# Point mutations in a nanobody against a bacterial ferritin-like protein

The target is a bacterial ferritin-like domain-containing protein: MSLSNLQDLYVDELKDLYNAEHQILKALPKMAKAATAPQLKDAFNHHLEETERQVERLEQIFHDLGKTPRGKKCIGMEGLIEEGKELLKEDAEPSVKDAGLISAAQRVEHYEMAAYGTVRTYAQILGYEEQARALQETLNEEGETDHKLTELAQGSINTKAQAEEGDAEQEDMEEDMGDESSMRRNQERSYSR

The starting binder is a nanobody (VHH): QWQLVESGGGLVQAGGSLRLSCTASGFTLRRRLTGWYRQTAGNEREWVAFISFGGTTFYADSVKGRFTISRDNAKNTVYLQMNSLKPEDTAVYYCAATKDEYDFGERADFYWGQGTPVTVSS

Folding the sequences together gives this model.
């Protein structure tokens, strides 16, 4: 195929994104299953639902253009997905694996943010205002997911590991001080939540 | 075991209509790319129409405006309504569904039906 004009490039980039989104759809359930933290599982499952809608937006764009969405495999996304699969093969502590899953997921999100920003701008230049709005909606969703993943990485995952270590030290210290309250087992973290 | 069963083919006069059906068993069509291909003797299978998991429809240029694909998830069945048929639509029509859910890739593996012949006479 010759890329003779911006229209041809726009369609080609949309086909690449369409393939990339389907690779993500296949990966997200596996990532959710591999995650340990409940909030991370929920984020991946929620993003699966968002990604289904994002694929539908692309399909409507192709319909309006009179073009089929199928194209060649997105090699860039394949590489990012493969790196994430390599992480899942490692024998790592659950919190370390969760941190790695976030790292892999954020690389995927940033790839998508770059690509969607690009095609949104192409759509604007080409005068496809409704398509540009749909692409902007997806771009916003990817940014929100990236932000949520950052919050999980900086907040709950690291804080959980630090809190467990601190609780253990306090229990040991209270036991050393004799019977001045072993203190309740500083509430073994409830697992039934 | 999986199965795709087509029906509705036959002989029809040019300008006429046919409705093809394809019912899946052993798996569901809901989250899969599902559609129709056709094949004439000595040629490779040609894509005709797809319906996505979200219900968006796509058509080859040669059939746009004449063919309509639809899906009934409750009956696990996909349909191809073929109107204004031409002699060049003569082919064996195959139902196809991706083996993996959410697979829209160019190299997607399909479950295939056995095919239903359609002949359009002048």
């Amino acid at each position: 195929m010759s890329l003779s004009n911006l229209q041809d490039l726009y369609v080609d980039e949309l086909k690449d994104l369409y393939n990339a989104e389907h690779q993500i759809l296949k990966a997200l359930p596996k990532m959710a299953k591999a995650a340990t933290a409940p909030q991370l599982k929920d984020a991946f499952n929620h993003h699966l639902e968002e990604t289904e809608r994002q694929v539908e937006r692309l399909e409507q764009i192709f319909h309006d253009l009179g073009k089929t969405p199928r194209g060649k495999k997105c090699i860039g996304m394949e590489g990012l997905i493969e790196e994430g699969k390599e992480l899942l093969k490692e024998d790592a502590e659950p919190s370390v694996k969760d941190a790695g899953l976030i790292s892999a997921a954020q690389r995927v999100e940033h790839y998508e943010m770059a690509a969607y920003g690009t095609v949104r701008t192409y759509a604007q230049i080409l005068g496809y205002e409704e398509q540009a709005r749909a692409l902007q909606e997806t771009l916003n969703e990817e940014g929100e997911t990236d932000h949520k993943l950052t919050e999980l990485a900086q907040g709950s995952i690291n804080t959980k590991a630090q809190a467990e270590e601190g609780d253990a030290e306090q229990e040991d210290m209270e036991e050393d001080m004799g019977d001045e309250s072993s203190m309740r087992r500083n509430q073994e973290r409830s697992y039934s939540r | 075991q999986w199965q795709l069963v087509e029906s509705g083919g036959g002989l029809v006069q040019a300008g006429g209509s046919l409705r093809l059906s394809c019912t899946a068993s052993g798996f569901t069509l809901r989250r899969r790319l599902t559609g129709w291909y056709r094949q004439t003797a000595g040629n490779e299978r040609e894509w005709v129409a797809f319906i996505s998991f979200g219900g968006t429809t796509f058509y080859a240029d040669s059939v746009k405006g004449r063919f309509t694909i639809s899906r009934d998830n409750a009956k696990n069945t996909v349909y191809l309504q073929m109107n204004s048929l031409k002699p060049e639509d003569t082919a064996v029509y195959y139902c196809a569904a991706t083996k993996d859910e959410y697979d829209f890739g160019e190299r997607a593996d399909f479950y295939w039906g056995q095919g239903t012949p359609v002949t359009v006479s002048s």

The site combines a helical surface of the target, including Y18, H22, L25, E52, V55 and E59, with a loop that includes T68 through K72. Numbering is sequential along each chain and follows no antibody scheme. All structures and changes in binding reported here are computed predictions, not measurements.

## 1. F104->R

Binder F104, in CDR3, lies against target Y18 and H22 and makes a backbone hydrogen bond to target R70. Arginine here is predicted to be harmful. The variant cannot be reliably placed on the target, but a flexible, charged chain is probably a poor partner for those two rings.

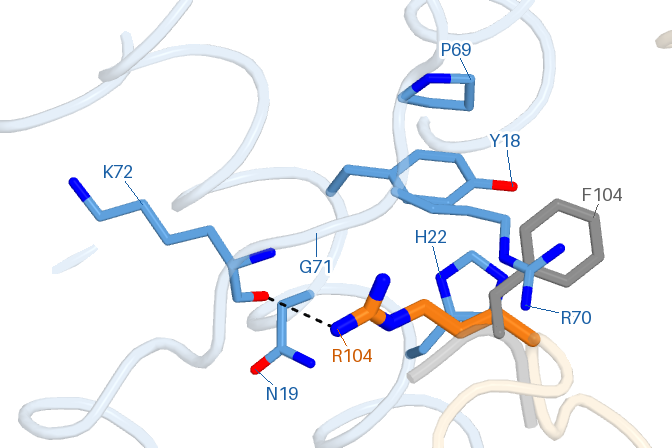
F104->R near target Y18, H22 and R70, with the old side chain gray, the new one orange and target residues blue. Here and below, any dashes link polar atoms that lie close in one sampled model; some don't hold up in repeat predictions, and the text doesn't count them.

## 2. D103->Y

Binder D103, also in CDR3, only grazes target H22 and K26. The tyrosine variant is far inferior by the score and has no dependable bound model. Such slight original contacts do not explain so large a loss.

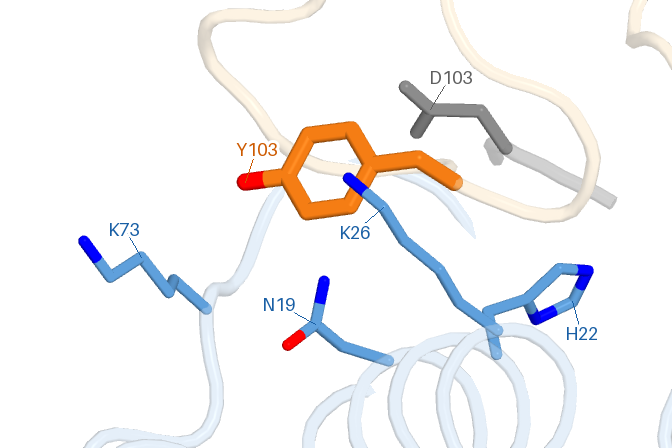
D103->Y near target H22 and K26.

## 3. E106->Q

CDR3 residue E106 rests on target G71 and hydrogen bonds to target R70 and the K72 backbone. Glutamine is predicted to be harmless but brings no gain, and is not kept. It retains only the G71 contact, while binder D103 gains a salt bridge to target K26 that may offset the lost bonds.

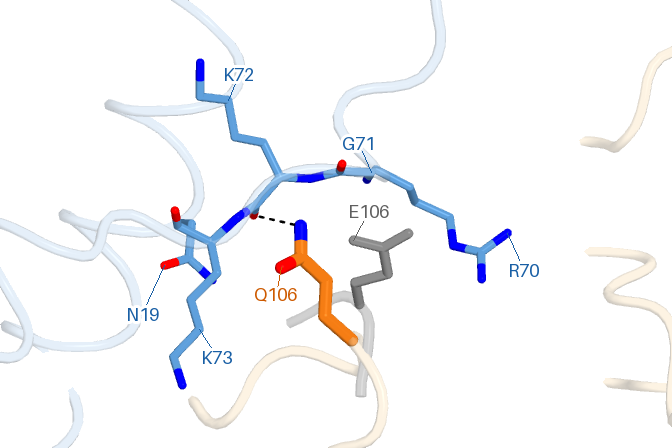
E106->Q beside target R70, G71 and K72.

## 4. F58->V

In CDR2, F58 sits against target E59 and P69. Shrinking it to valine is predicted to be very harmful. No reliable complex emerges, though valine is probably too short to cover the surface the ring reaches.

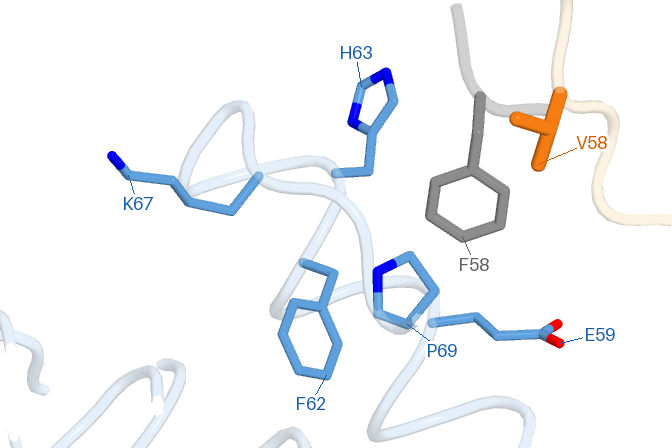
F58->V near target E59, F62 and P69.

## 5. F58->Y

This mutation adds a hydroxyl to the same binder ring beside target E59 and P69. The variant is inferior by the score, and its placement is uncertain. Together with the valine result, this suggests a need for a large nonpolar group without a polar tip.

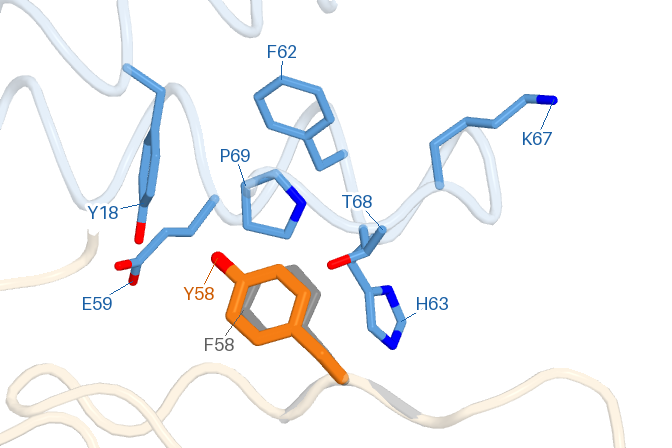
F58->Y laid onto the earlier design's pose, near target E59, F62 and P69.

## 6. S52->A

CDR2 residue S52 hydrogen bonds to target E59 through a hydroxyl that alanine lacks. By the score the variant is far superior, and it becomes the working design.

A52 packs against target E59, which now accepts hydrogen bonds from the backbone of binder F53 and G54. F53 also reaches target H22. Binder Y37 and Y102 lose their hydrogen bonds to target R70 and E52, respectively, and binder F58 leaves E59. Removing the hydroxyl probably lets the carboxylate settle against the CDR2 backbone amides, outweighing those losses.

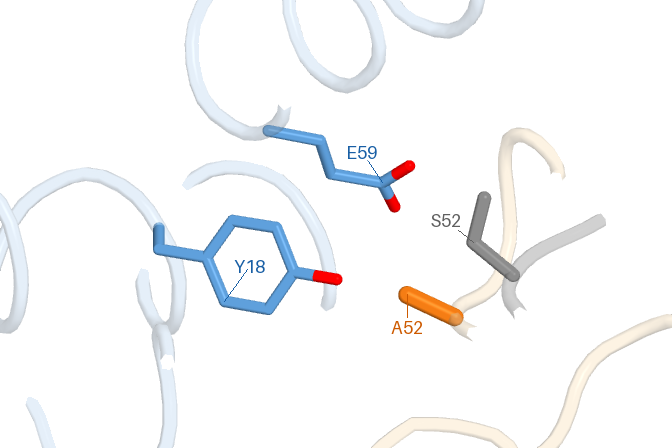
S52->A beside target Y18 and E59.

## 7. F53->L

Binder F53 covers target H22, L25, E52 and V55, with its backbone bonded to E59. Leucine is predicted to be harmful. It only skims the site, and binder A108 and F110 lose contacts with target R70. The broad ring seems to fill this partly hydrophobic patch better than a branched chain.

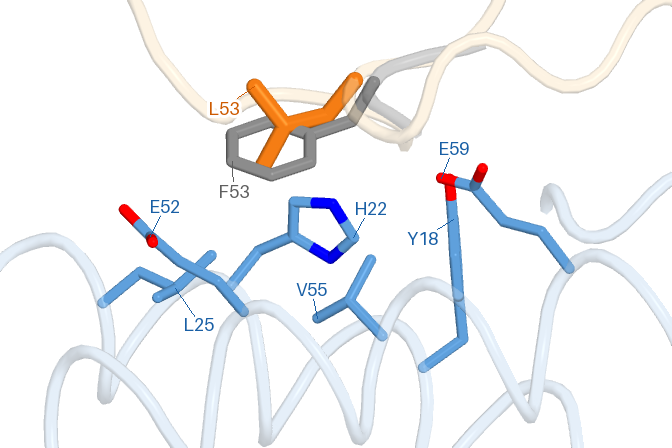
F53->L among target H22, L25, E52 and V55.

## 8. G54->A

G54 in CDR2 contributes a backbone hydrogen bond to target E59. Adding a methyl group is predicted to be helpful, and the mutation joins A52 in the working design. A54 keeps the bond and gains contact with target E56, while binder E106 makes a backbone bond to target R70. Extra packing and a less flexible loop may both contribute.

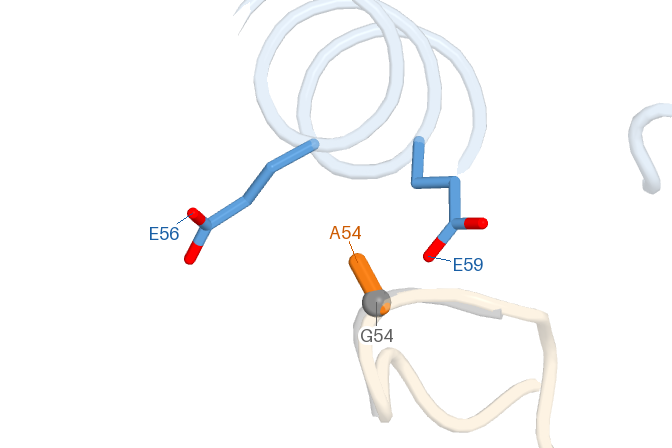
G54->A beside target E56 and E59.

## 9. D100->E

CDR3 residue D100 has no persistent contact with the target. Lengthening it to glutamate is predicted to be neutral, so aspartate stays. E100 merely brushes target K26, apparently too lightly to help, and binder F110 loses contact with target R70.

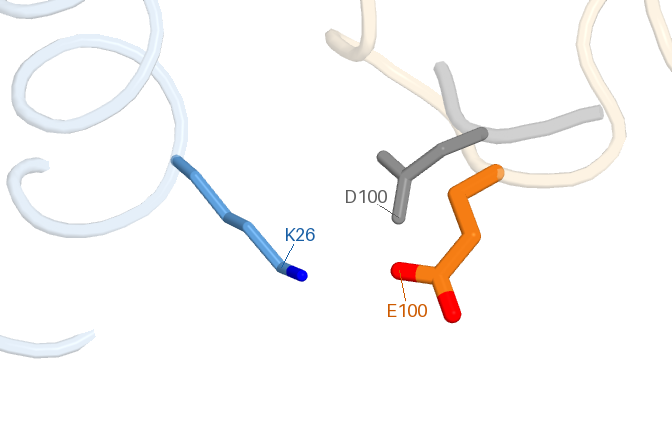
D100->E near target K26.

## 10. A52->R

Arginine replaces binder A52, which lies against target E59. This variant is far inferior by the score and yields no trustworthy binding geometry. Although its charge complements E59, arginine probably lacks room where CDR2 approaches the helix.

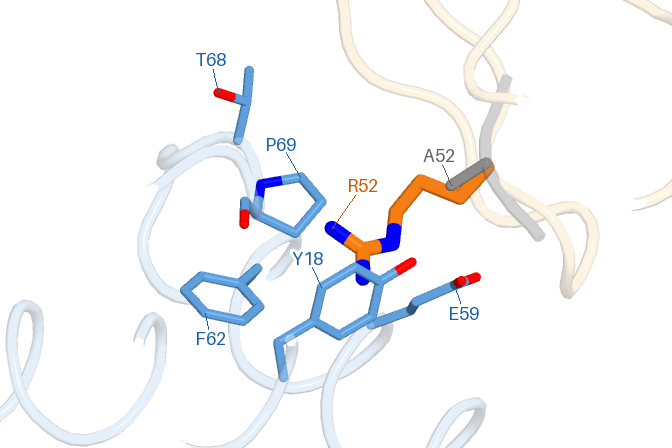
A52->R laid onto the earlier design's pose, near target Y18, E59 and F62.

## 11. G105->Y

Binder G105, in CDR3, bonds to target R70 through its backbone. Tyrosine leaves predicted binding about the same and is not carried forward. The bond persists, the ring meets target K73, and binder D100 forms a salt bridge with target K26. The position seems to tolerate bulk, though the added contacts bring no clear benefit.

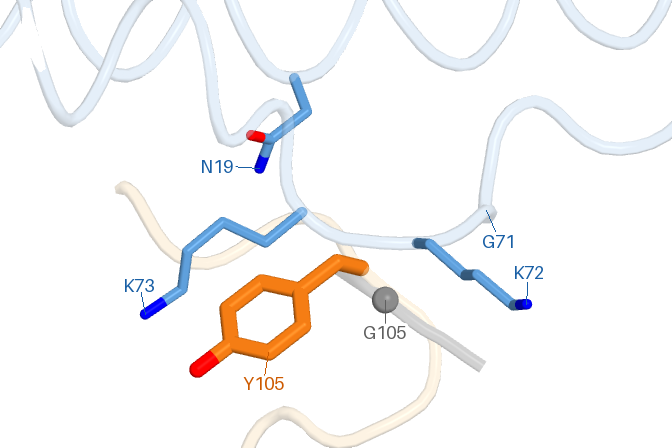
G105->Y near target G71, K72 and K73.

## 12. F110->L

The ring of CDR3 residue F110 rests against target R70. With leucine, the design is inferior by the score. L110 makes no lasting target contact, although binder F50 gains one with target P69. An aromatic face probably suits the arginine's flat, charged group better than an aliphatic chain does.

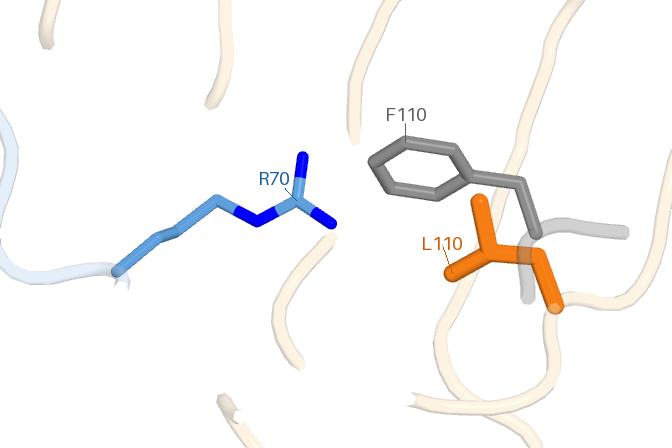
F110->L beside target R70.

## 13. F104->Y

Tyrosine adds a hydroxyl to binder F104, which lies against target Y18 and H22. The mutation is predicted to be helpful and enters the working design.

Y104 keeps both contacts and makes a backbone hydrogen bond to target R70, while binder D100 gains a salt bridge to target K26. Binder A52 loosens from target E59, and binder E106 loses its bond to R70. No hydrogen bond from the hydroxyl to the target appears, so the benefit may come from a small shift in CDR3.

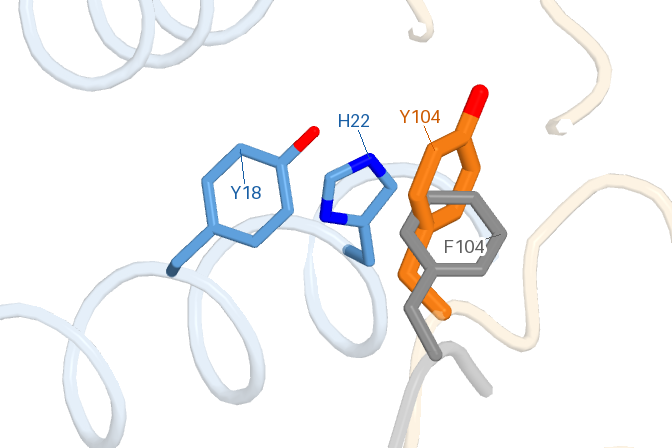
F104->Y beside target Y18 and H22.

## 14. D100->E

Glutamate again replaces binder D100, which now has a salt bridge to target K26. This time it is predicted to be harmful. E100 holds no stable contact, although binder A52 and Y102 gain packing with target E59 and H22, respectively. The earlier neutral result probably differs because there was then no bridge to lose.

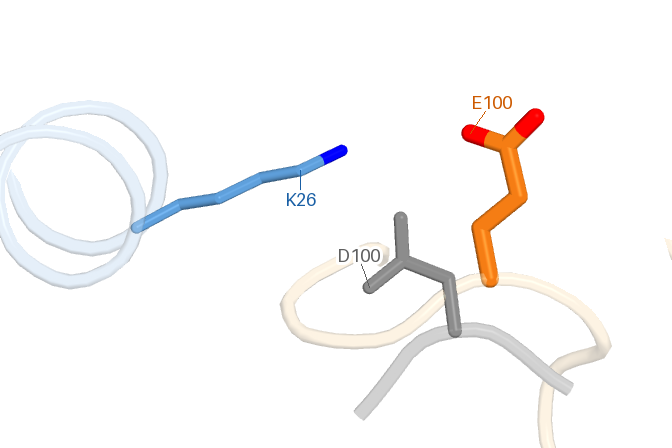
D100->E beside target K26.

## 15. F53->L

Leucine is retested at binder F53, which still contacts target H22, L25, E52, V55 and E59. The variant is again inferior by the score. L53 keeps V55 and the backbone bond to E59 but loses the rest, suggesting that the ring's coverage matters.

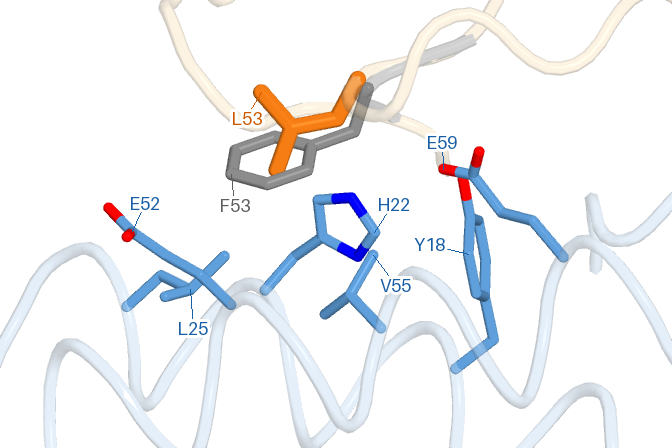
F53->L near target H22, L25, V55 and E59.

## 16. A52->K

Binder A52 now makes only light contact with target Y18 and E59. Lysine is predicted to be very harmful, and no reliable bound arrangement results. As with arginine, crowding is the likely cause, since light contact need not mean spare room.

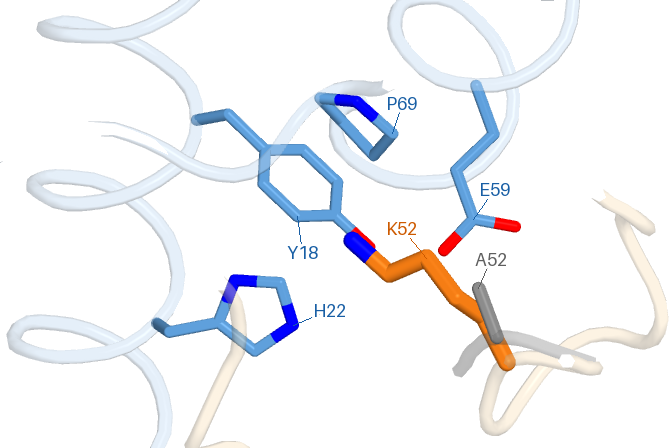
A52->K laid onto the earlier design's pose, near target Y18, H22 and E59.

## The resulting design and what the target favors

The best design carries S52->A, G54->A and F104->Y. It is far superior to the start by the score, and its interface is predicted with confidence.

Final sequence: QWQLVESGGGLVQAGGSLRLSCTASGFTLRRRLTGWYRQTAGNEREWVAFIAFAGTTFYADSVKGRFTISRDNAKNTVYLQMNSLKPEDTAVYYCAATKDEYDYGERADFYWGQGTPVTVSS

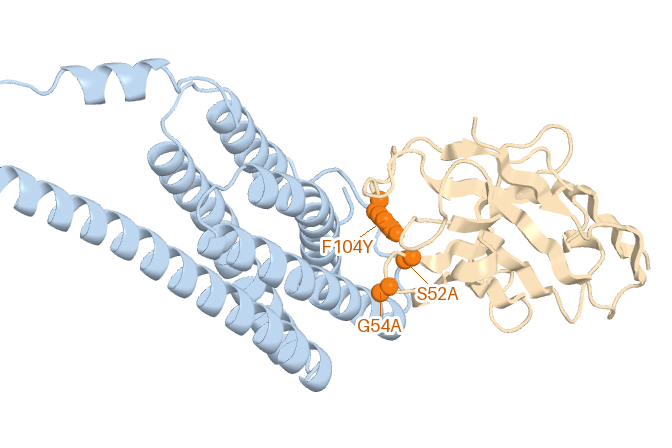
The final complex, with the target pale blue, the binder pale orange and side chains that differ from the start as orange spheres.

In CDR2, the predictions favor alanine at 52 and 54, with the backbone of 53 and 54 bonded to target E59. They favor phenylalanine at 53, over target H22, L25, E52 and V55, and at 58, against target F62, H63 and K67 through P69.

In CDR3, they favor tyrosine at 104 against target Y18 and H22, aspartate at 100 opposite target K26, and retention of D103 and F110. Binder positions 105 and 106 tolerate the mutations tried. Binder R31 pairs with target E52, and binder L33 and F50 contact target R70, though these positions are untested.

The predictions disfavor long basic side chains at binder positions 52 and 104, smaller aliphatic replacements for the rings at 53, 58 and 110, and tyrosine at 58 or 103.